Interviewer: The target is 5'-methylthioadenosine/S-adenosylhomocysteine nucleosidase (mtnN) from Buchnera aphidicola subsp. Baizongia pistaciae: MKKEIKKNYRIGIIAALQQEVQILFNKLKNYKINKISNITFYIGNIHNIHVVLAKSGVGKVFSGITCALLLQKYKVKFIINIGSAGSLNKNLKPGSIIIPTNVCYHDVNLTAFGYSIGQIKNCPKTFLSNTLMLKLTEKYLFENKIKYQKKLMISGDIFIDTCEKKSLLKKRFPKAIAVDMEAAAIAHVCYQFNIPILIIKSISDSSDINAADNFKYFINLASKNSSLVTINVLQTLFKNTKNILFDNNNRC

The starting nanobody, numbered sequentially along its chain, is: EVQLLESGGGEVQPGGSLRLSCAASGFTFSSYYISWYRQAPGKQREWVSTITSGGSTNYAESVKGRFTISRDNAKNTLYLQMSSLRAEDTAVYYCATHYDLSSGEYYYFDYWGQGTLVTVKP

Computed backbone of the complex, before any changes:
């Protein structure tokens, strides 16, 4: 009996919080809910595309475990990380769209051993988003006149809510435009398993003394924007799954 | 064409009050989160207050209890009632919208009006 590879094409979508997955969950058809530890998986279809939507919890460990389960248990072909981020750039108001080209940790320091700030041993300086997934997403955004930024985003297990923390990060990572608590860990897992990743974030705060209050009031808007971009590119990404996988393998 | 026009600035004494207005046109005002920002001379622009499309309000810590944001969707107008004004409130005040893809509008609103100057005398 021959296996049908096309029948096993699943796309993994991961975010930390219920607000960040809710809009995609509302679009999910014929779904099942599976809980493993504190992690929730919603397995179903969006626009007849097989999707495993995961609510991971906050931070590097929760998101790393969730990503590994998406890859090994659910055998997803690529990962889309969505949700909110804090801004490090004055040009990014809450609601702004970010599709990072690369991510790294901001709370890793192995410089005593000759590595760059943010670099894990035996890993690249930054983890890259898949080039074809970025191009297809940029095409959608451009055709719809939706402004966005791409550049470096940084991740760590610290919610950035003071001028001192923000200034330190801007000094250490002058190219970074945004900060979150999950993306670098998810990209790190994808790197280890050679899986394409796309990251779609929307700004919820400015990583300053007002960040927690801004997050509370803007999380629904940021979640809506990141989810709507994802929904609108999902079919195009799915149709290009083989090309996305091929492009990713030829880079390494 | 999206337009945001701020008004109501002026000079006041410490402890005084002002009411700023922002007249909006060219988009569905009621569907958007709208904010006040301010920029003091030589400083970077900073967030002051936001009102959501549903009417929920949020304030920067530096202005809580002194400033009140409100909106009149029938008049497409945003307001900022400022009281107990201090020297550090001296700035040009701007209104701005926040991008919302569900609104059906395709344009990113990275728009700042010319602002309205508030001067609190020493």

Designer: Every structure here, like every gain, loss or tie, is computed rather than measured.

Interviewer: The first candidate puts methionine in place of the binder's Ile34, which has no steady target contact, and aspartate in place of both Ser102 and Tyr108, which touch the target's Lys224 and Lys147 respectively. True or false: this favors binding.

Designer: True, as predicted, so it becomes the template, the design we build on. Asp108 forms a salt bridge with Lys147, Asp102 rests against the target's Lys224 and Leu228, and Met34 still lacks a steady partner. Negative charge plausibly suits these lysines, though no replacement is isolated.

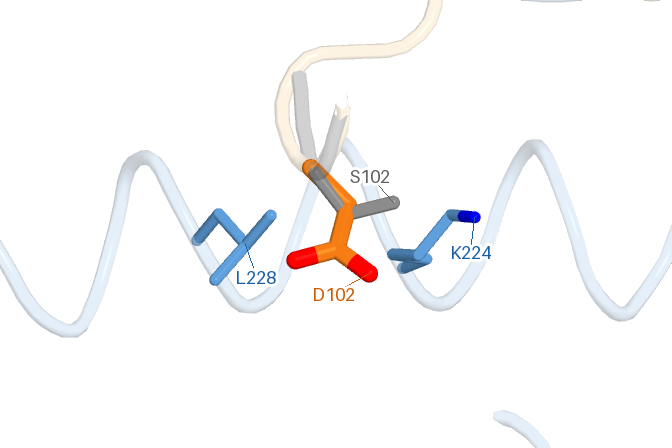
Aspartate (orange) in place of Ser102 (gray), with the target's Lys224 and Leu228 (blue). Only one of the repeated predictions is pictured each time, with dashes for its possible hydrogen bonds; the discussion ignores those that don't recur across predictions.

Interviewer: The binder's Thr50 touches the target's Tyr217 and Phe218, and its Thr97 makes a backbone hydrogen bond to target Lys93. Rate valine in place of Thr50, with alanine in place of Thr97, as positive, negative or null for affinity.

Designer: Null is the prediction, and the template stays. Val50 keeps only Phe218, and Ala97 just grazes Lys93. New contacts, including binder Ala96 against Lys93, may offset those losses.

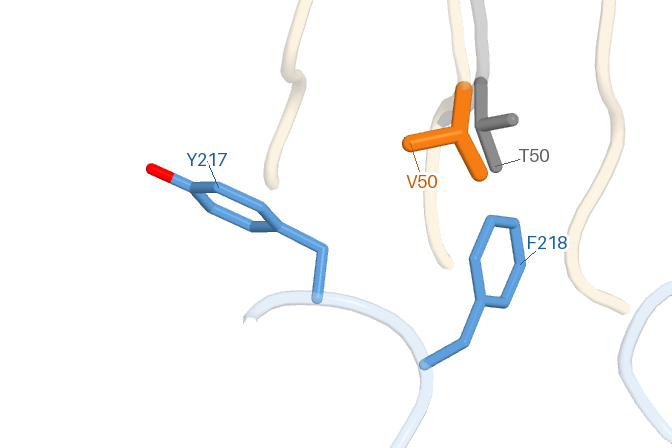
Valine in place of Thr50, with the target's Tyr217 and Phe218.

Interviewer: At those same contacts, does valine in place of Thr50, with serine in place of Thr97, make the binder stickier?

Designer: No, it is predicted to be less sticky, so neither is kept. Val50 touches both aromatic rings and Ser97 retains the backbone bond. Nearby hydrogen bonds rearrange, but the contacts don't clearly explain the decline.

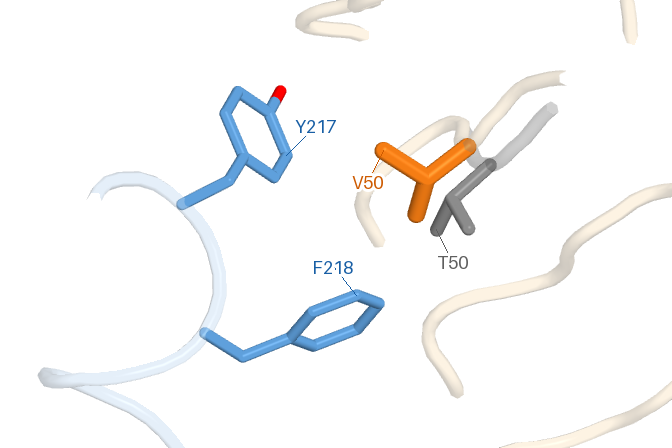
Valine in place of Thr50, beside the target's Tyr217 and Phe218.

Interviewer: Next come phenylalanine in place of both Ser35 and Ile51, which skim the target's Phe218 and Tyr217 respectively, and arginine in place of Thr50, which touches both. Might this be a weaker binder?

Designer: Yes, far weaker by prediction, and the template stands. No reliable binding arrangement emerges. Three larger side chains may crowd this face or disturb the nanobody's fold.

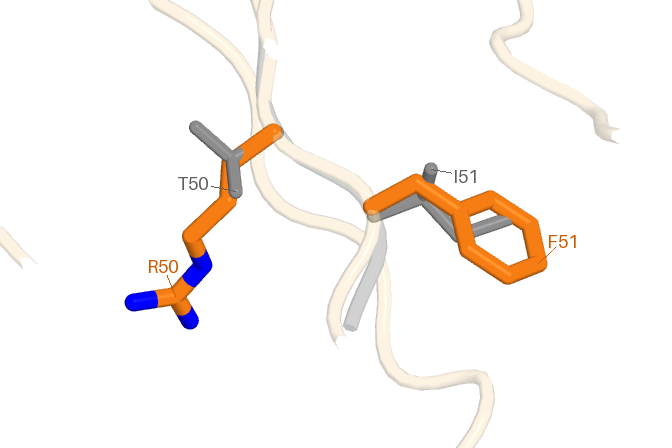
Arginine in place of Thr50 and phenylalanine in place of Ile51, with the old binder laid onto the new pose.

Interviewer: Take valine in place of Thr50 and tyrosine in place of Thr52, where both threonines touch target Tyr217, plus serine in place of Asp102, which meets target Lys224 and Leu228. Is the complex more or less stable?

Designer: Far less stable, as modelled, so the candidate is dropped. Its placement is too uncertain to assign contacts. A bulky tyrosine may not fit beside Tyr217, but that is an inference.

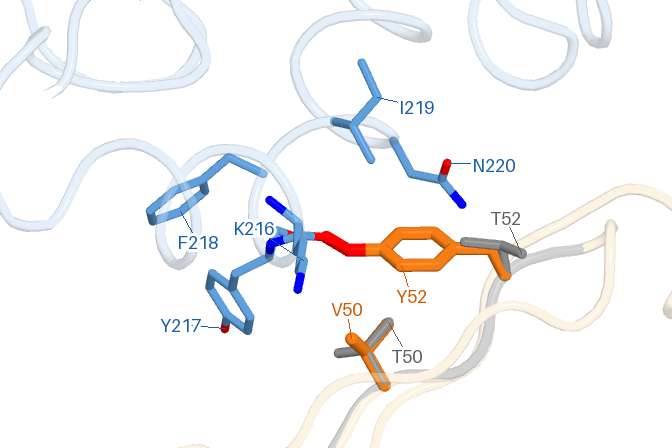
Tyrosine in place of Thr52 and valine in place of Thr50, with the old binder laid onto the new pose and target residues Lys216 through Asn220.

Interviewer: Now serine goes in place of Thr52, which lies against target Tyr217. Threonine goes in place of both Ala96, which grazes target Lys93, and Ser103, which has no steady partner. True or false: this favors binding.

Designer: True, by prediction, and this is the new template. Thr96 hydrogen-bonds to Lys93, while Ser52 keeps the backbone bond to Tyr217 without pressing on it. Binder Thr50 loses its bond to Tyr217, but binder Tyr33 gains contact there, and Asp102 forms a salt bridge with target Lys224. The added hydroxyl at 96 and smaller side chain at 52 may both help.

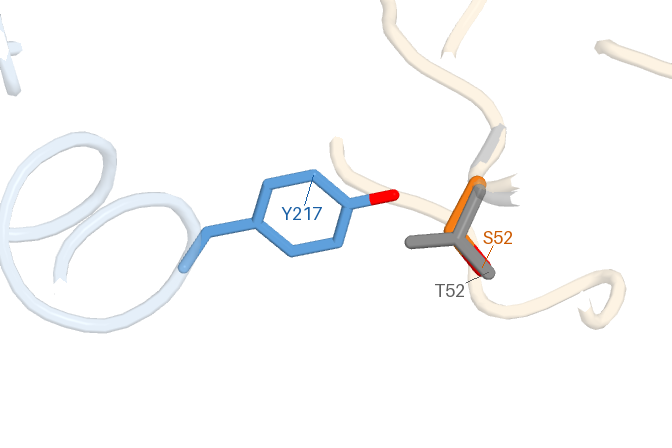
Serine in place of Thr52, with the target's Tyr217.

Interviewer: The binder's Tyr106 leans on the target's Asn144 and Ile146. Is valine in its place positive, negative or null for affinity?

Designer: Null, the prediction suggests, so the template is unchanged. Val106 still reaches Ile146, and the large ring seems dispensable.

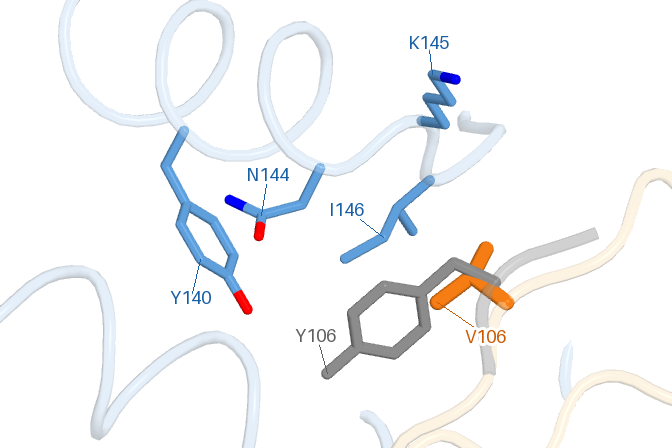
Valine in place of Tyr106, with the target's Tyr140, Asn144, Lys145 and Ile146.

Interviewer: Does serine in place of Thr97, which bonds to target Lys93, make the binder stickier on its own?

Designer: No, it is modelled as about equally sticky and isn't adopted. The bond survives, probably because a backbone interaction doesn't need threonine's methyl group.

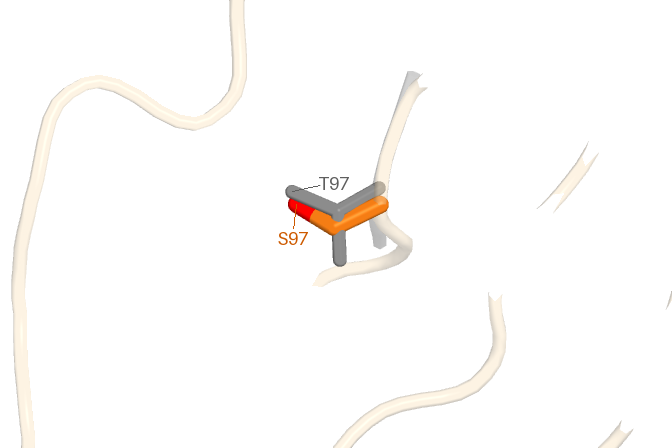
Serine in place of the binder's Thr97.

Interviewer: I wonder about combining them: serine in place of Thr97 at target Lys93, and valine in place of Tyr106 at target Asn144 and Ile146. Is that weaker?

Designer: Not weaker, just equivalent in predicted binding, so the template holds. Ser97 keeps its bond and Val106 shifts to target Lys145. Neither original side chain appears essential.

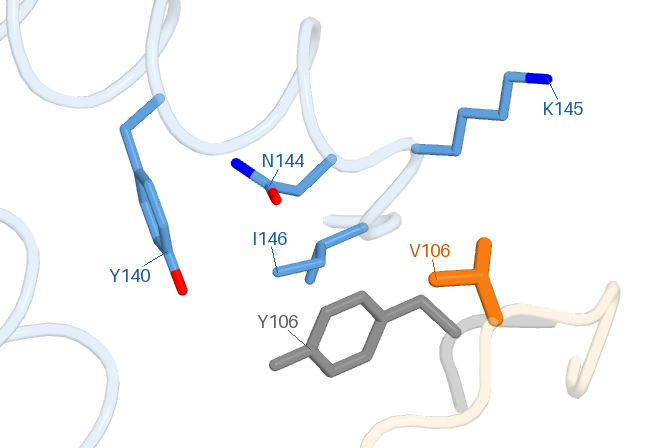
Valine in place of Tyr106, near the target's Tyr140, Asn144, Lys145 and Ile146.

Interviewer: With methionine in place of Thr50, which sits against the target's Tyr217 and Phe218, is the complex more or less stable?

Designer: Less stable, as computed, so threonine stays. Met50 touches both rings, but the binder's Ser52 and Ser56 lose their backbone bonds to Tyr217, and its Tyr33 loses contact with that residue. The longer side chain probably pushes these neighbors out of position.

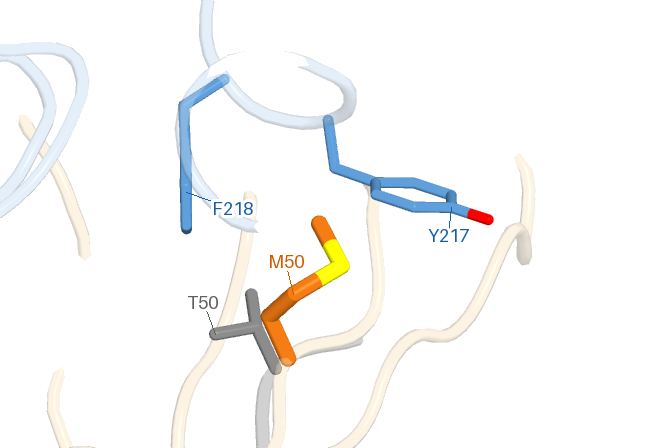
Methionine in place of Thr50, with the target's Tyr217 and Phe218.

Interviewer: Consider valine in place of Thr50 at those rings, with serine in place of Asp102, which touches target Leu228 and pairs with target Lys224. True or false: this favors binding.

Designer: False; predicted binding is essentially unaffected, and the template stays. Val50 holds both rings, and Ser102 trades the salt bridge for a hydrogen bond. This tolerance points toward tyrosine at 52 as the earlier problem, although the template has since changed.

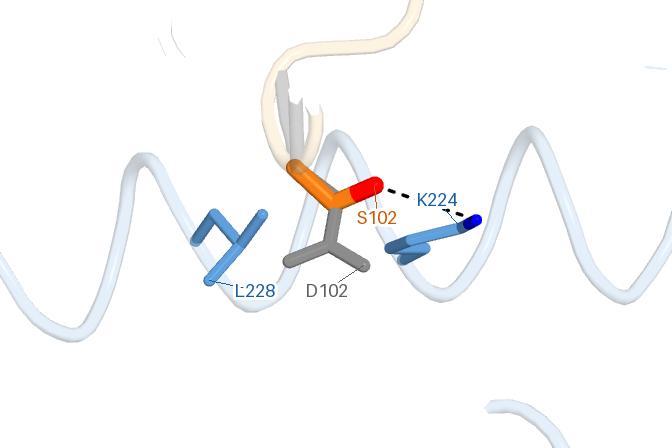
Serine in place of Asp102, with the target's Lys224 and Leu228.

Interviewer: Repeat those two replacements, adding valine in place of Tyr106, at target Asn144 and Ile146, and tyrosine in place of Phe109, which has a backbone bond to target Lys93. Positive, negative or null?

Designer: Slightly positive for predicted affinity, and all four enter the template. Tyr109 keeps that bond, lies against target Lys147 and hydrogen-bonds to its backbone. Val50 retains both rings, while Ser102 and Val106 touch the target's Lys224 and Lys145 respectively. Tyrosine's hydroxyl is a plausible source of the gain, though it isn't tested alone.

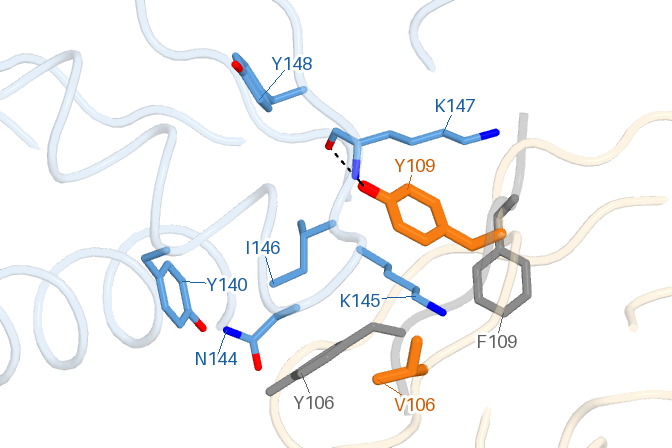
Tyrosine in place of Phe109 and valine in place of Tyr106, with the target's Tyr140 and Asn144 through Tyr148.

Interviewer: Now methionine goes in place of Ser56, which bonds to target Tyr217, and tyrosine in place of Asp100, which touches target Leu221 and forms a salt bridge with Lys224. Glutamine goes in place of Leu101, which nestles among the target's Ile146, Asn225, Leu228 and Val229. Stickier?

Designer: No, far less sticky in the prediction, and none is kept. There is no dependable pose to inspect. Removing a salt bridge and putting a polar group into a largely hydrophobic patch could both hurt, but the three replacements can't be separated.

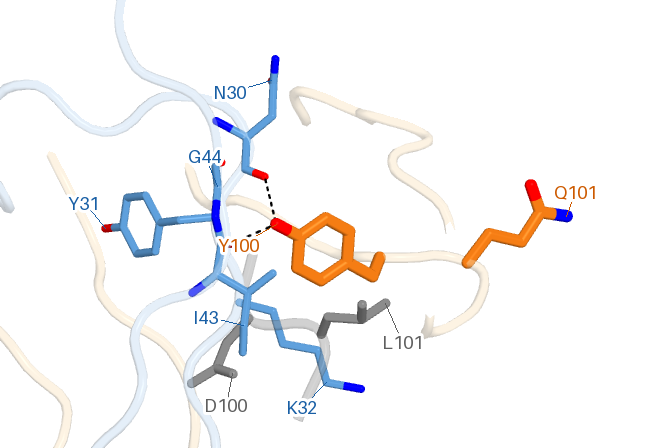
Tyrosine in place of Asp100 and glutamine in place of Leu101, with the old binder laid onto the new pose and the target's Asn30, Tyr31, Lys32, Ile43 and Gly44.

Interviewer: Try asparagine in place of Ser56, at target Tyr217, and serine in place of both Thr97, at target Lys93, and Thr103, which has no steady contact. Might that weaken binding?

Designer: Not weaker, just equivalent, as predicted, so the template stays. Both backbone bonds persist and Ser103 remains unengaged, which probably explains the tie.

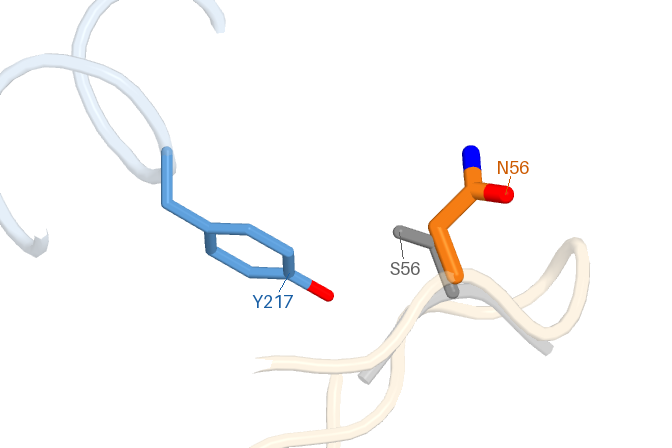
Asparagine in place of Ser56, with the target's Tyr217.

Interviewer: Which design is best overall?

Designer: The template carrying Met34, Val50, Ser52, Thr96, Thr103, Val106, Asp108 and Tyr109. It has a confidently modelled interface and is predicted to bind far better than the start: EVQLLESGGGEVQPGGSLRLSCAASGFTFSSYYMSWYRQAPGKQREWVSVISSGGSTNYAESVKGRFTISRDNAKNTLYLQMSSLRAEDTAVYYCTTHYDLSTGEVYDYDYWGQGTLVTVKP

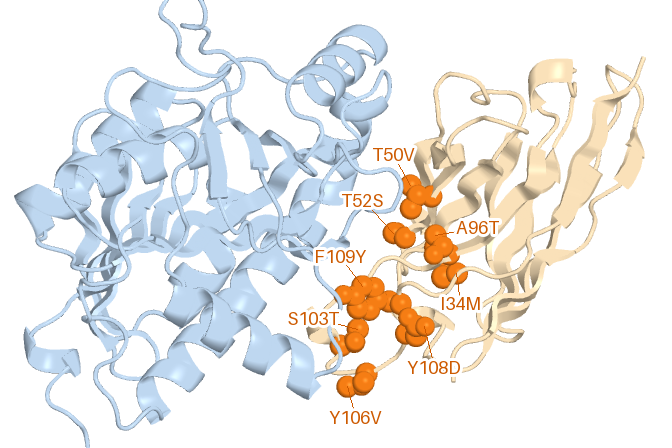
The final complex, with the target pale blue, the binder pale orange and side chains that differ from the start as orange spheres.

Interviewer: What does this target want from a binder?

Designer: Around the target's Tyr217 and Phe218, the predictions favor the binder's aromatic Tyr33 with compact neighbors: threonine or valine at 50 and a small residue at 52. At the target's lysines they favor acidic or hydroxyl-bearing partners: Asp100 for Lys224, Asp108 and Tyr109 for Lys147, and Thr96 for Lys93. Hydrophobic Leu101 fills the patch around target Ile146 and Leu228. Binder positions 97, 102, 103 and 106 allow some latitude.

The predictions disfavor a long side chain at 50. With less certainty, because those replacements come in groups, they also disfavor bulk at 35, 51 and 52, and giving up Asp100 and Leu101.